User: This site poses a mixed problem. One face of a target helix shows greasy methionine and leucine side chains, but acids, a histidine and a lysine sit close by, and a neighbouring strand adds more charge. A binder has to cover the grease without stranding the charges. The target is the cell division protein ZapA from Bacillota, and the binder is a nanobody.
Target sequence: MSSQANRVEVEILGEHYTLKGHESPEYMLMVAHQVNKRMNEIRQRNNKLSLNKVAVLSAINLVDELIKLQQEYNNLLQMIEPEKTNCSAE
Starting nanobody: QVQLVESGGGLVQAGGSLRLSCGASGTINDDTVMGWYRQASGKQRELVASIVNESMKAYADSVKGRFTISRDNAKNTVYLQMNSLKPEDTAVYYCKALIYRGGRLIDYWGQGTQVTVSS

Co-folded model of the target and the binder:
Amino acid sequence: MSSQANRVEVEILGEHYTLKGHESPEYMLMVAHQVNKRMNEIRQRNNKLSLNKVAVLSAINLVDELIKLQQEYNNLLQMIEPEKTNCSAE
Amino acid sequence: QVQLVESGGGLVQAGGSLRLSCGASGTINDDTVMGWYRQASGKQRELVASIVNESMKAYADSVKGRFTISRDNAKNTVYLQMNSLKPEDTAVYYCKALIYRGGRLIDYWGQGTQVTVSS
């Protein structure tokens, strides 16, 4: 009742997709736009790559960025809430 | 900073057409999602249409086939062509810019323009 799936039309590397989700349509459009930019940058650097390889490389790059961001987030949390080093672990 | 100014609202008969314009001052680029929202009296503000470019658009189900969003980057302007207007389309229409910059999502809103559809 209070939420309704939203639908946006996007184009990524020349292929058309309908995305459905509960995020705002603008957010979904923004995310799709950023994906398209990353995939085009990969294809520009190596214009012989297939669409599938560009997609896989894009996903690899995104997961790498995510892992690194989570590591930095965890490091910042330890600076704010040092684990047992301040209170001696048993 | 971005300032958004809407124009083109007014009173129109049911079945008629209006074209809303939203002029932007400030930096608008291909990383900006432009959109139109509306708020009818006593209701929550709802998305009407959004655009990044001609291949990336979204419409509310209630306006599909009747409304068309378009964008002229050279003029820094977004349009909403509203055809086959119904009394239910009566609302204040707001222009919005969603900008992704430096890892942040930043919203800018216009002041709104009234559209009134009479039967």
What does the parent do here?

Expert: No assay stands behind any of this: the structures, and every effect on binding, are predicted by a model. Residues are numbered sequentially along each chain. In the modelled complex, the nanobody's Val33, Leu98 and Tyr100 lie against the target helix around Glu26 and Met30, and Leu105 covers the target's Tyr27. Met56 reaches Val10, His33 and Asn36. Lys96 pairs with Glu26, and Asp31 with Lys37.

User: Take a design with four changes: p.Asp31Asn, p.Val52Ala, p.Ser55Thr and p.Tyr100Thr. What happens?

Expert: In the parent, Asp31 hydrogen-bonds the target's Gln34 and forms a salt bridge with Lys37. Val52 packs on Leu29 and His33, Ser55 hydrogen-bonds Glu11, and Tyr100 covers Met30 and Gln34. The set is predicted to bind more weakly, so the parent stays. Asn31 keeps only a hydrogen bond to Lys37, Ala52 loses Leu29, and Thr100 loses Gln34. Thr55 still meets Glu11, through the backbone. Smaller side chains at 52 and 100 probably cover less of the helix, though the four effects can't be separated.

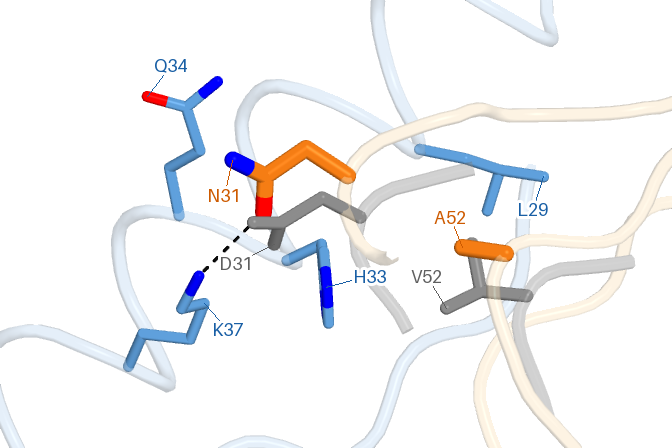
Close-up of p.Asp31Asn and p.Val52Ala near the target's Leu29, His33, Gln34 and Lys37, with the old side chains gray, the new ones orange and the target's residues blue. Each close-up shows one of several predicted models, with close polar atoms joined by dashes; the text goes by what most predictions agree on, which may be fewer bonds.

User: Now p.Ser50Lys with p.Tyr100Asp, on the same parent?

Expert: Ser50 sits at the edge of the target's Glu26 and Leu29, hardly in contact, while Tyr100 lies on Met30 and Gln34. The prediction is a large loss, and the parent is kept. The model can't place this complex reliably, so there are no new contacts to read. One plausible cause is the acid at 100, since a charge is a poor partner for greasy Met30, but the lysine isn't ruled out.

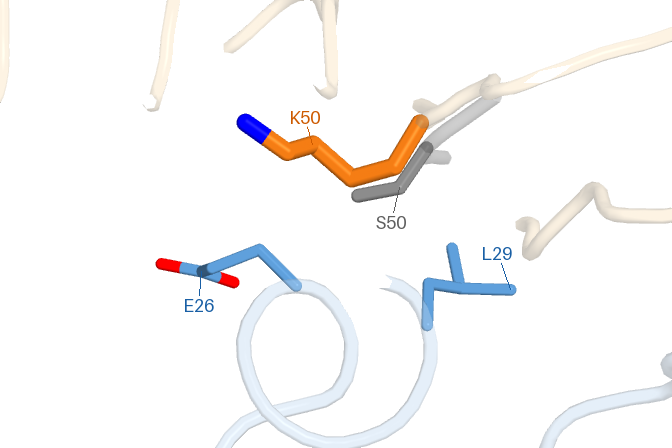
Close-up of p.Ser50Lys near the target's Glu26 and Leu29.

User: What about p.Ser50Arg, p.Ile51Thr, p.Ala58Asn and p.Tyr100Ala together?

Expert: Ser50 and Ile51 make only marginal contact with the target's Leu29, Ala58 packs on Val8, and Tyr100 covers Met30 and Gln34. The predicted effect is about neutral, and the parent remains. Arg50 gains a salt bridge with Glu26 and lies along Pro25 and Leu29, while Asn58 hydrogen-bonds the backbone of Glu9. Ala100 keeps Met30 alone. Elsewhere, Tyr37 and Leu47 lose their packing on Glu26 and Pro25, so the gains and losses may roughly cancel.

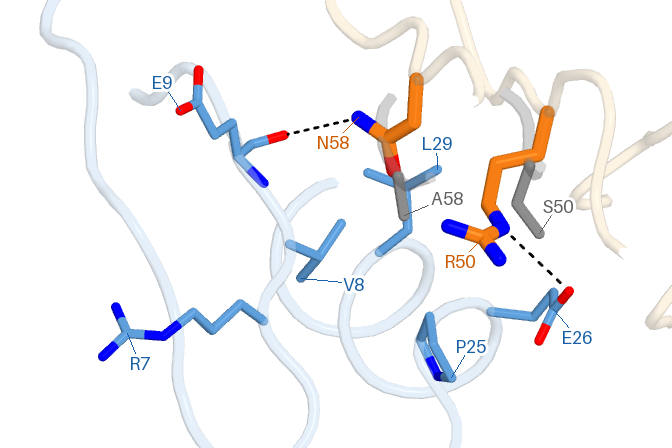
Close-up of p.Ser50Arg and p.Ala58Asn near the target's Arg7, Val8, Glu9, Pro25, Glu26 and Leu29.

User: And p.Ser50Gly with p.Ser55Asn?

Expert: Ser50 is again the marginal neighbour of Glu26 and Leu29, and Ser55 hydrogen-bonds the target's Glu11. This pair is predicted to be harmless but no better, so the parent doesn't change. Asn55 keeps the hydrogen bond to Glu11 and adds one between the two backbones. Gly50 stays near Leu29. Asparagine is polar and uncharged, as serine is, which may be why so little shifts.

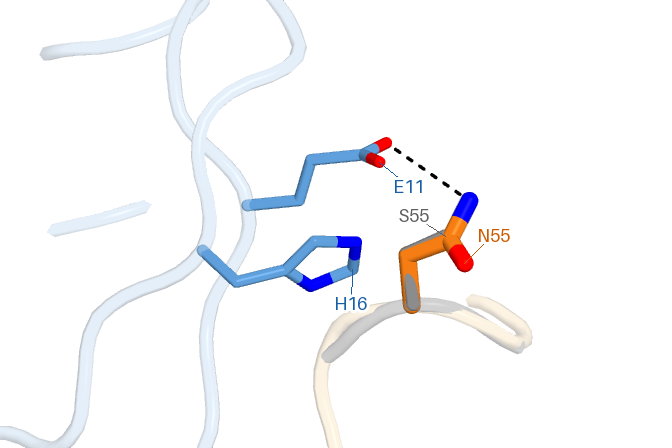
Close-up of p.Ser55Asn near the target's Glu11 and His16.

User: Try a single change, p.Ala58Pro.

Expert: Ala58 is a small residue resting on the target's Val8. Proline here is predicted to be harmful, and the parent stands. Yet Pro58 touches both Val8 and Leu29, and Val33 and Met56 also reach Leu29, with only Met56's contact to Asn36 lost. The contacts don't explain the loss.

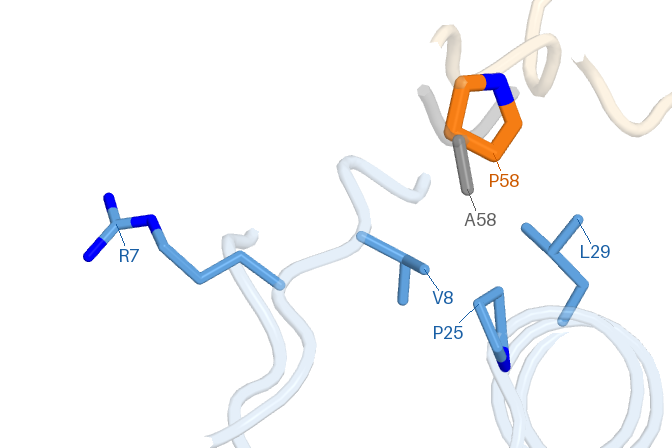
Close-up of p.Ala58Pro near the target's Arg7, Val8, Pro25 and Leu29.

User: Next, p.Asp31Asn, p.Met56Ile, p.Ala58Leu and p.Tyr100Phe?

Expert: These replace the Asp31 links to Gln34 and Lys37, Met56's packing on Val10, His33 and Asn36, Ala58's contact with Val8, and Tyr100's cover over Met30 and Gln34. A severe loss is predicted, and the parent is retained. No trustworthy arrangement emerges from the model, so the blame can't be assigned. Leucine's extra bulk at 58 is one possible contributor.

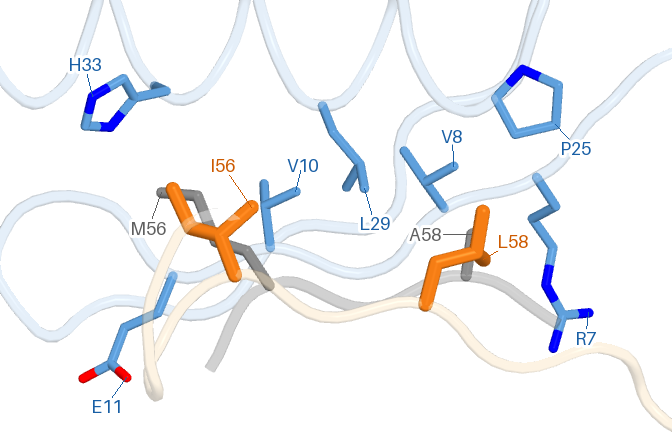
Close-up of p.Met56Ile and p.Ala58Leu near the target's Arg7, Val8, Val10, Glu11, Pro25, Leu29 and His33.

User: How does p.Asp31Glu fare alongside p.Leu105Val?

Expert: Asp31 holds the target's Gln34 and Lys37, and Leu105 packs on Tyr27. The design is predicted to bind more weakly than the parent, which carries on. The modelled placement is too uncertain to show what replaces those contacts. Glutamate keeps the charge but is longer, and valine is smaller than leucine; either difference could matter.

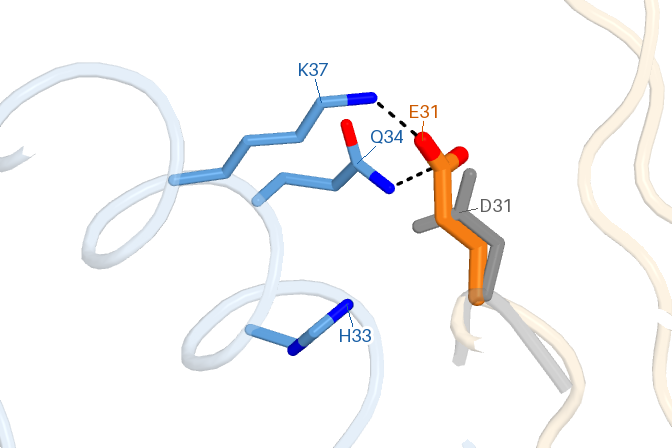
Close-up of p.Asp31Glu near the target's His33, Gln34 and Lys37.

User: Then p.Ser55Lys with p.Tyr100Leu?

Expert: Ser55 hydrogen-bonds the target's Glu11, and Tyr100 covers Met30 and Gln34. Here there is a predicted gain, so this design becomes the parent. Lys55 gives up the hydrogen bond but still packs on Glu11, and Leu100 keeps both of tyrosine's contacts. Val33 now also reaches Leu29, and Leu105 reaches Met30. A positive charge beside an acid is a likely help, although the pair was changed together.

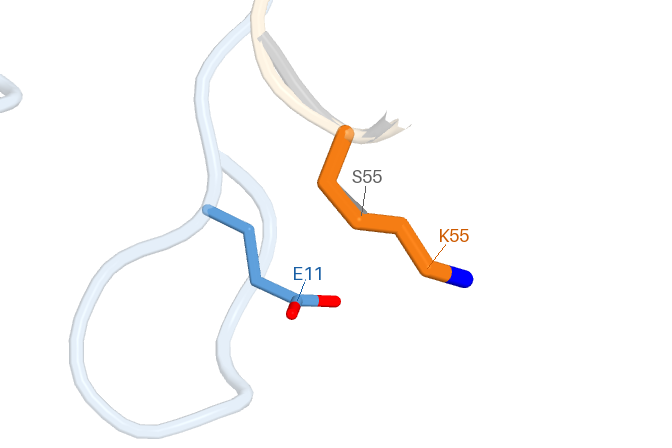
Close-up of p.Ser55Lys near the target's Glu11.

User: With Lys55 and Leu100 in the parent, what does p.Leu98Tyr do alone?

Expert: Leu98 packs on the target's Glu26. Tyrosine is predicted to bind more tightly, and it joins the parent. Tyr98 spreads over Glu26, Tyr27 and Met30, though Leu105 lets go of Met30. As the only change, it earns the credit; the larger aromatic ring probably covers more of the helix.

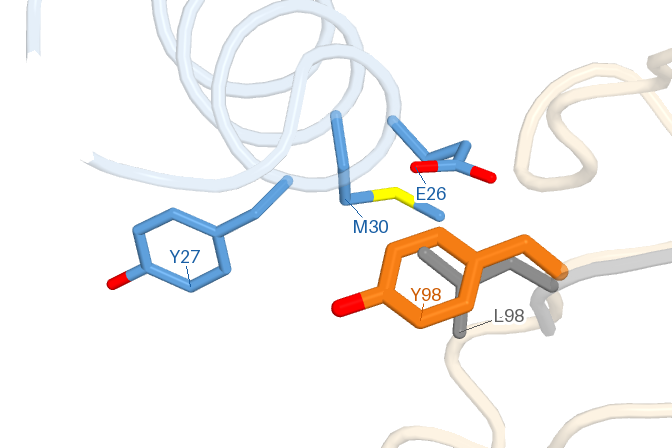
Close-up of p.Leu98Tyr near the target's Glu26, Tyr27 and Met30.

User: On that parent, consider p.Ala58Leu, p.Ile99Val, p.Leu100Asn and p.Leu105Phe.

Expert: Ala58 packs on the target's Val8, Ile99 only grazes Met30, Leu100 covers Met30 and Gln34, and Leu105 sits on Tyr27. A loss is predicted, and the parent holds. Leu58 moves to Pro25 and Leu29, Asn100 keeps just Met30, and Phe105 adds Met30 to Tyr27. Meanwhile Met56 loses Val10, and Lys57 loses its backbone link to Glu9. Bulk at 58 may be disturbing the strand side, but four changes are mixed here.

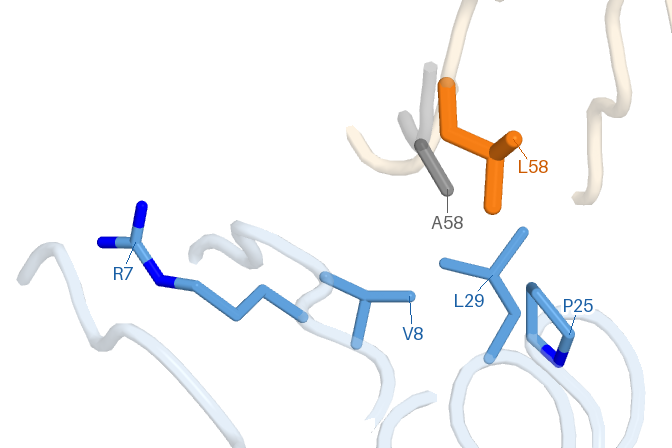
Close-up of p.Ala58Leu near the target's Arg7, Val8, Pro25 and Leu29.

User: And p.Asp31Asn by itself?

Expert: Asp31 hydrogen-bonds Gln34 and pairs with the target's Lys37. Swapping it is predicted to make almost no difference, so the parent keeps its aspartate. Asn31 hydrogen-bonds both Gln34 and Lys37. Those polar contacts may make up for the lost salt bridge.

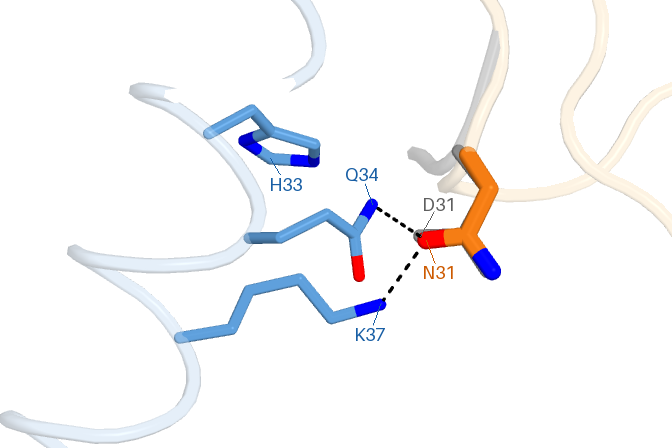
Close-up of p.Asp31Asn near the target's His33, Gln34 and Lys37.

User: What if p.Asp31Gly, p.Val33Ile, p.Tyr98Leu and p.Ile99Phe go in together?

Expert: Asp31 serves Gln34 and Lys37, Val33 packs on Glu26, Leu29 and Met30, Tyr98 covers Glu26, Tyr27 and Met30, and Ile99 is peripheral. The design is predicted to bind far more weakly, leaving the parent in place. Gly31 makes no polar contact, Leu98 retreats to Glu26, and Ile33 matches valine's contacts. Losing both the polar group at 31 and the ring at 98 likely contributes.

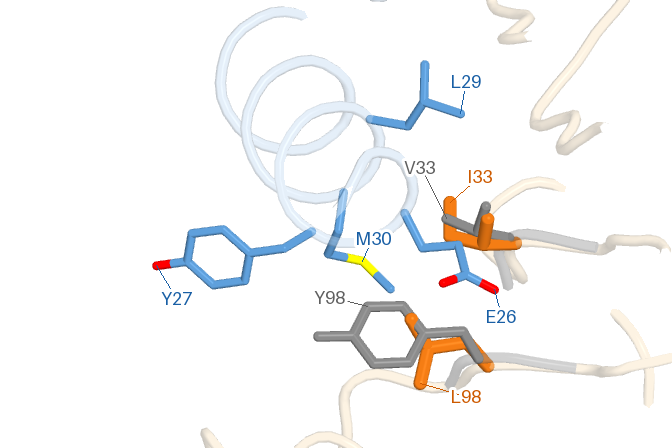
Close-up of p.Val33Ile and p.Tyr98Leu near the target's Glu26, Tyr27, Leu29 and Met30.

User: Does p.Lys57Tyr with p.Leu100Phe change anything?

Expert: Lys57 meets the target's Glu9 backbone to backbone, and Leu100 packs on Met30 and Gln34. The prediction is essentially level, and the parent is unchanged. Tyr57 keeps the backbone link and adds packing on Glu9; Phe100 holds only Met30, and Val52 loses Leu29. Because the backbone makes the main contact at 57, the side chain there may matter less.

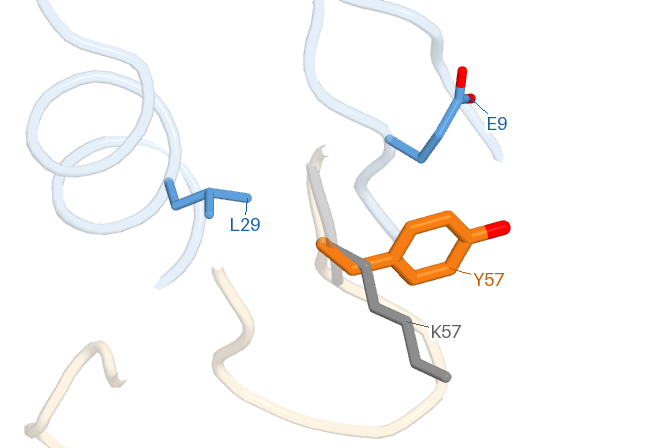
Close-up of p.Lys57Tyr near the target's Glu9 and Leu29.

User: Now p.Asp31Asn, p.Val52Ile, p.Tyr98Phe and p.Leu100Asn?

Expert: The parent's Asp31 holds Gln34 and Lys37, Val52 packs on Leu29 and His33, Tyr98 covers Glu26, Tyr27 and Met30, and Leu100 covers Met30 and Gln34. Together the changes are predicted to be helpful, and all four enter the parent. Asn31 now hydrogen-bonds His33, Gln34 and Lys37, and Phe98 keeps all three of tyrosine's contacts. Ile52 touches only His33, and Asn100 only Met30. The wider polar reach of Asn31 may help, but the contacts don't settle which change matters.

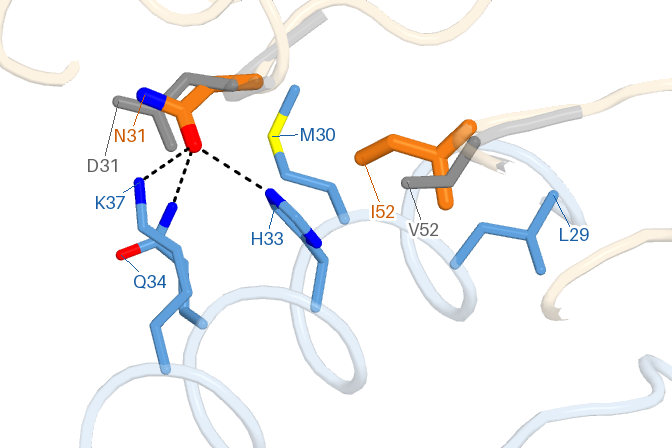
Close-up of p.Asp31Asn and p.Val52Ile near the target's Leu29, Met30, His33, Gln34 and Lys37.

User: From there, p.Ser50Met and p.Met56Arg?

Expert: Ser50 is marginal, while Met56 packs on the target's Val10, Ala32, His33 and Asn36. A large predicted loss follows, and the parent survives. The nanobody settles elsewhere: Met50 packs on Leu76 and Ile80, and Arg56 forms a salt bridge with Glu81. A charged arginine is probably a poor substitute for methionine beside Val10 and Ala32.

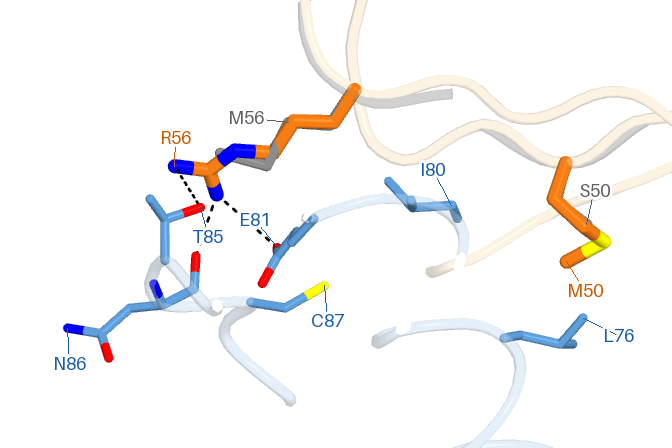
Close-up of p.Met56Arg and p.Ser50Met near the target's Leu76, Ile80, Glu81, Thr85, Asn86 and Cys87, with the old binder laid onto the new pose.

User: And p.Val33Ile, p.Ile51Pro, p.Met56Leu and p.Lys96Asp?

Expert: Val33 packs on Glu26, Leu29 and Met30, Ile51 lies near Leu29, Met56 fills the space by Val10 and Ala32, and Lys96 pairs with the target's Glu26. This is predicted to be very harmful, so the parent is kept. The complex has no dependable modelled pose. Asp96 would set an acid near Glu26, where like charges repel, which is one likely factor among four changes.

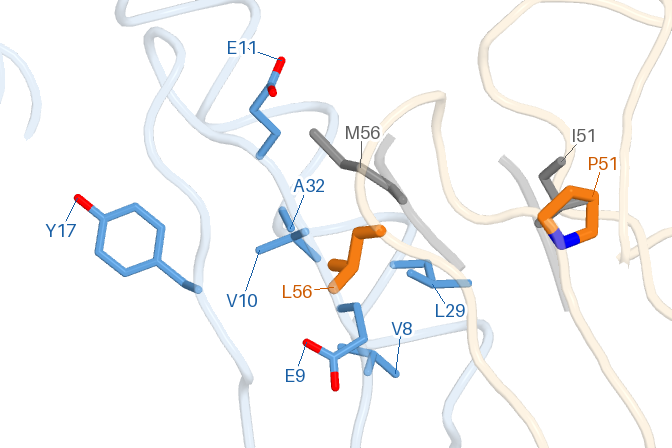
Close-up of p.Met56Leu and p.Ile51Pro near the target's Val8, Glu9, Val10, Glu11, Tyr17, Leu29 and Ala32, with the variant laid onto the earlier design's pose.

User: Which design stands at the end?

Expert: The parent carrying Asn31, Ile52, Lys55, Phe98 and Asn100. It is predicted to bind far more tightly than the starting nanobody, with moderate confidence in the modelled interface.
Final nanobody: QVQLVESGGGLVQAGGSLRLSCGASGTINDNTVMGWYRQASGKQRELVASIINEKMKAYADSVKGRFTISRDNAKNTVYLQMNSLKPEDTAVYYCKAFINRGGRLIDYWGQGTQVTVSS

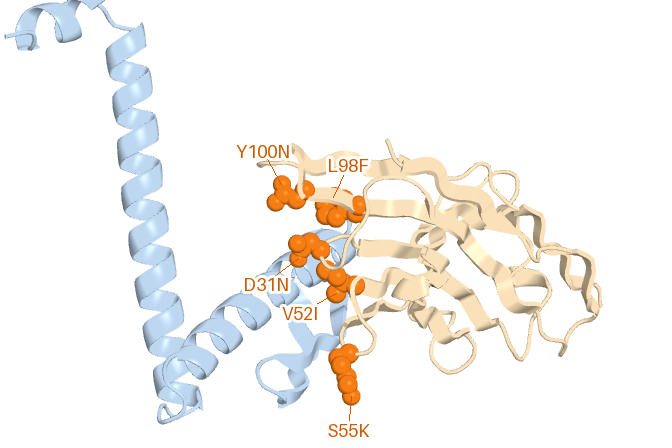
The whole final complex, with the target pale blue, the binder pale orange, and the side chains that differ from the start shown as orange spheres.

User: So what does this target want from a binder?

Expert: The predictions favor an aromatic residue at 98, over the target's Glu26, Tyr27 and Met30. Tyrosine's gain over leucine there is the clearest lesson, because it was tested alone; phenylalanine also fits, within a helpful set. Around it, they favor keeping Val33, Met56 and Leu105 as the greasy contacts, since every design altering one of them is predicted to do worse, though always with other changes present.

For the charges, Lys96 suits Glu26, and Lys55 looks well placed by Glu11. At 31, aspartate and asparagine are nearly interchangeable near Gln34 and Lys37; glutamate and glycine appear only in weaker designs.

Position 58 favors small alanine: proline alone is predicted to hurt, and leucine appears only in losing sets. Position 100 is more forgiving, with leucine and asparagine both found in improved designs, but aspartate is best avoided near Met30. Position 50 gives no reason to leave serine: glycine and arginine come out level in their sets, while lysine and methionine sit in sets with large predicted losses. Where changes came together, these remain leanings, not rules.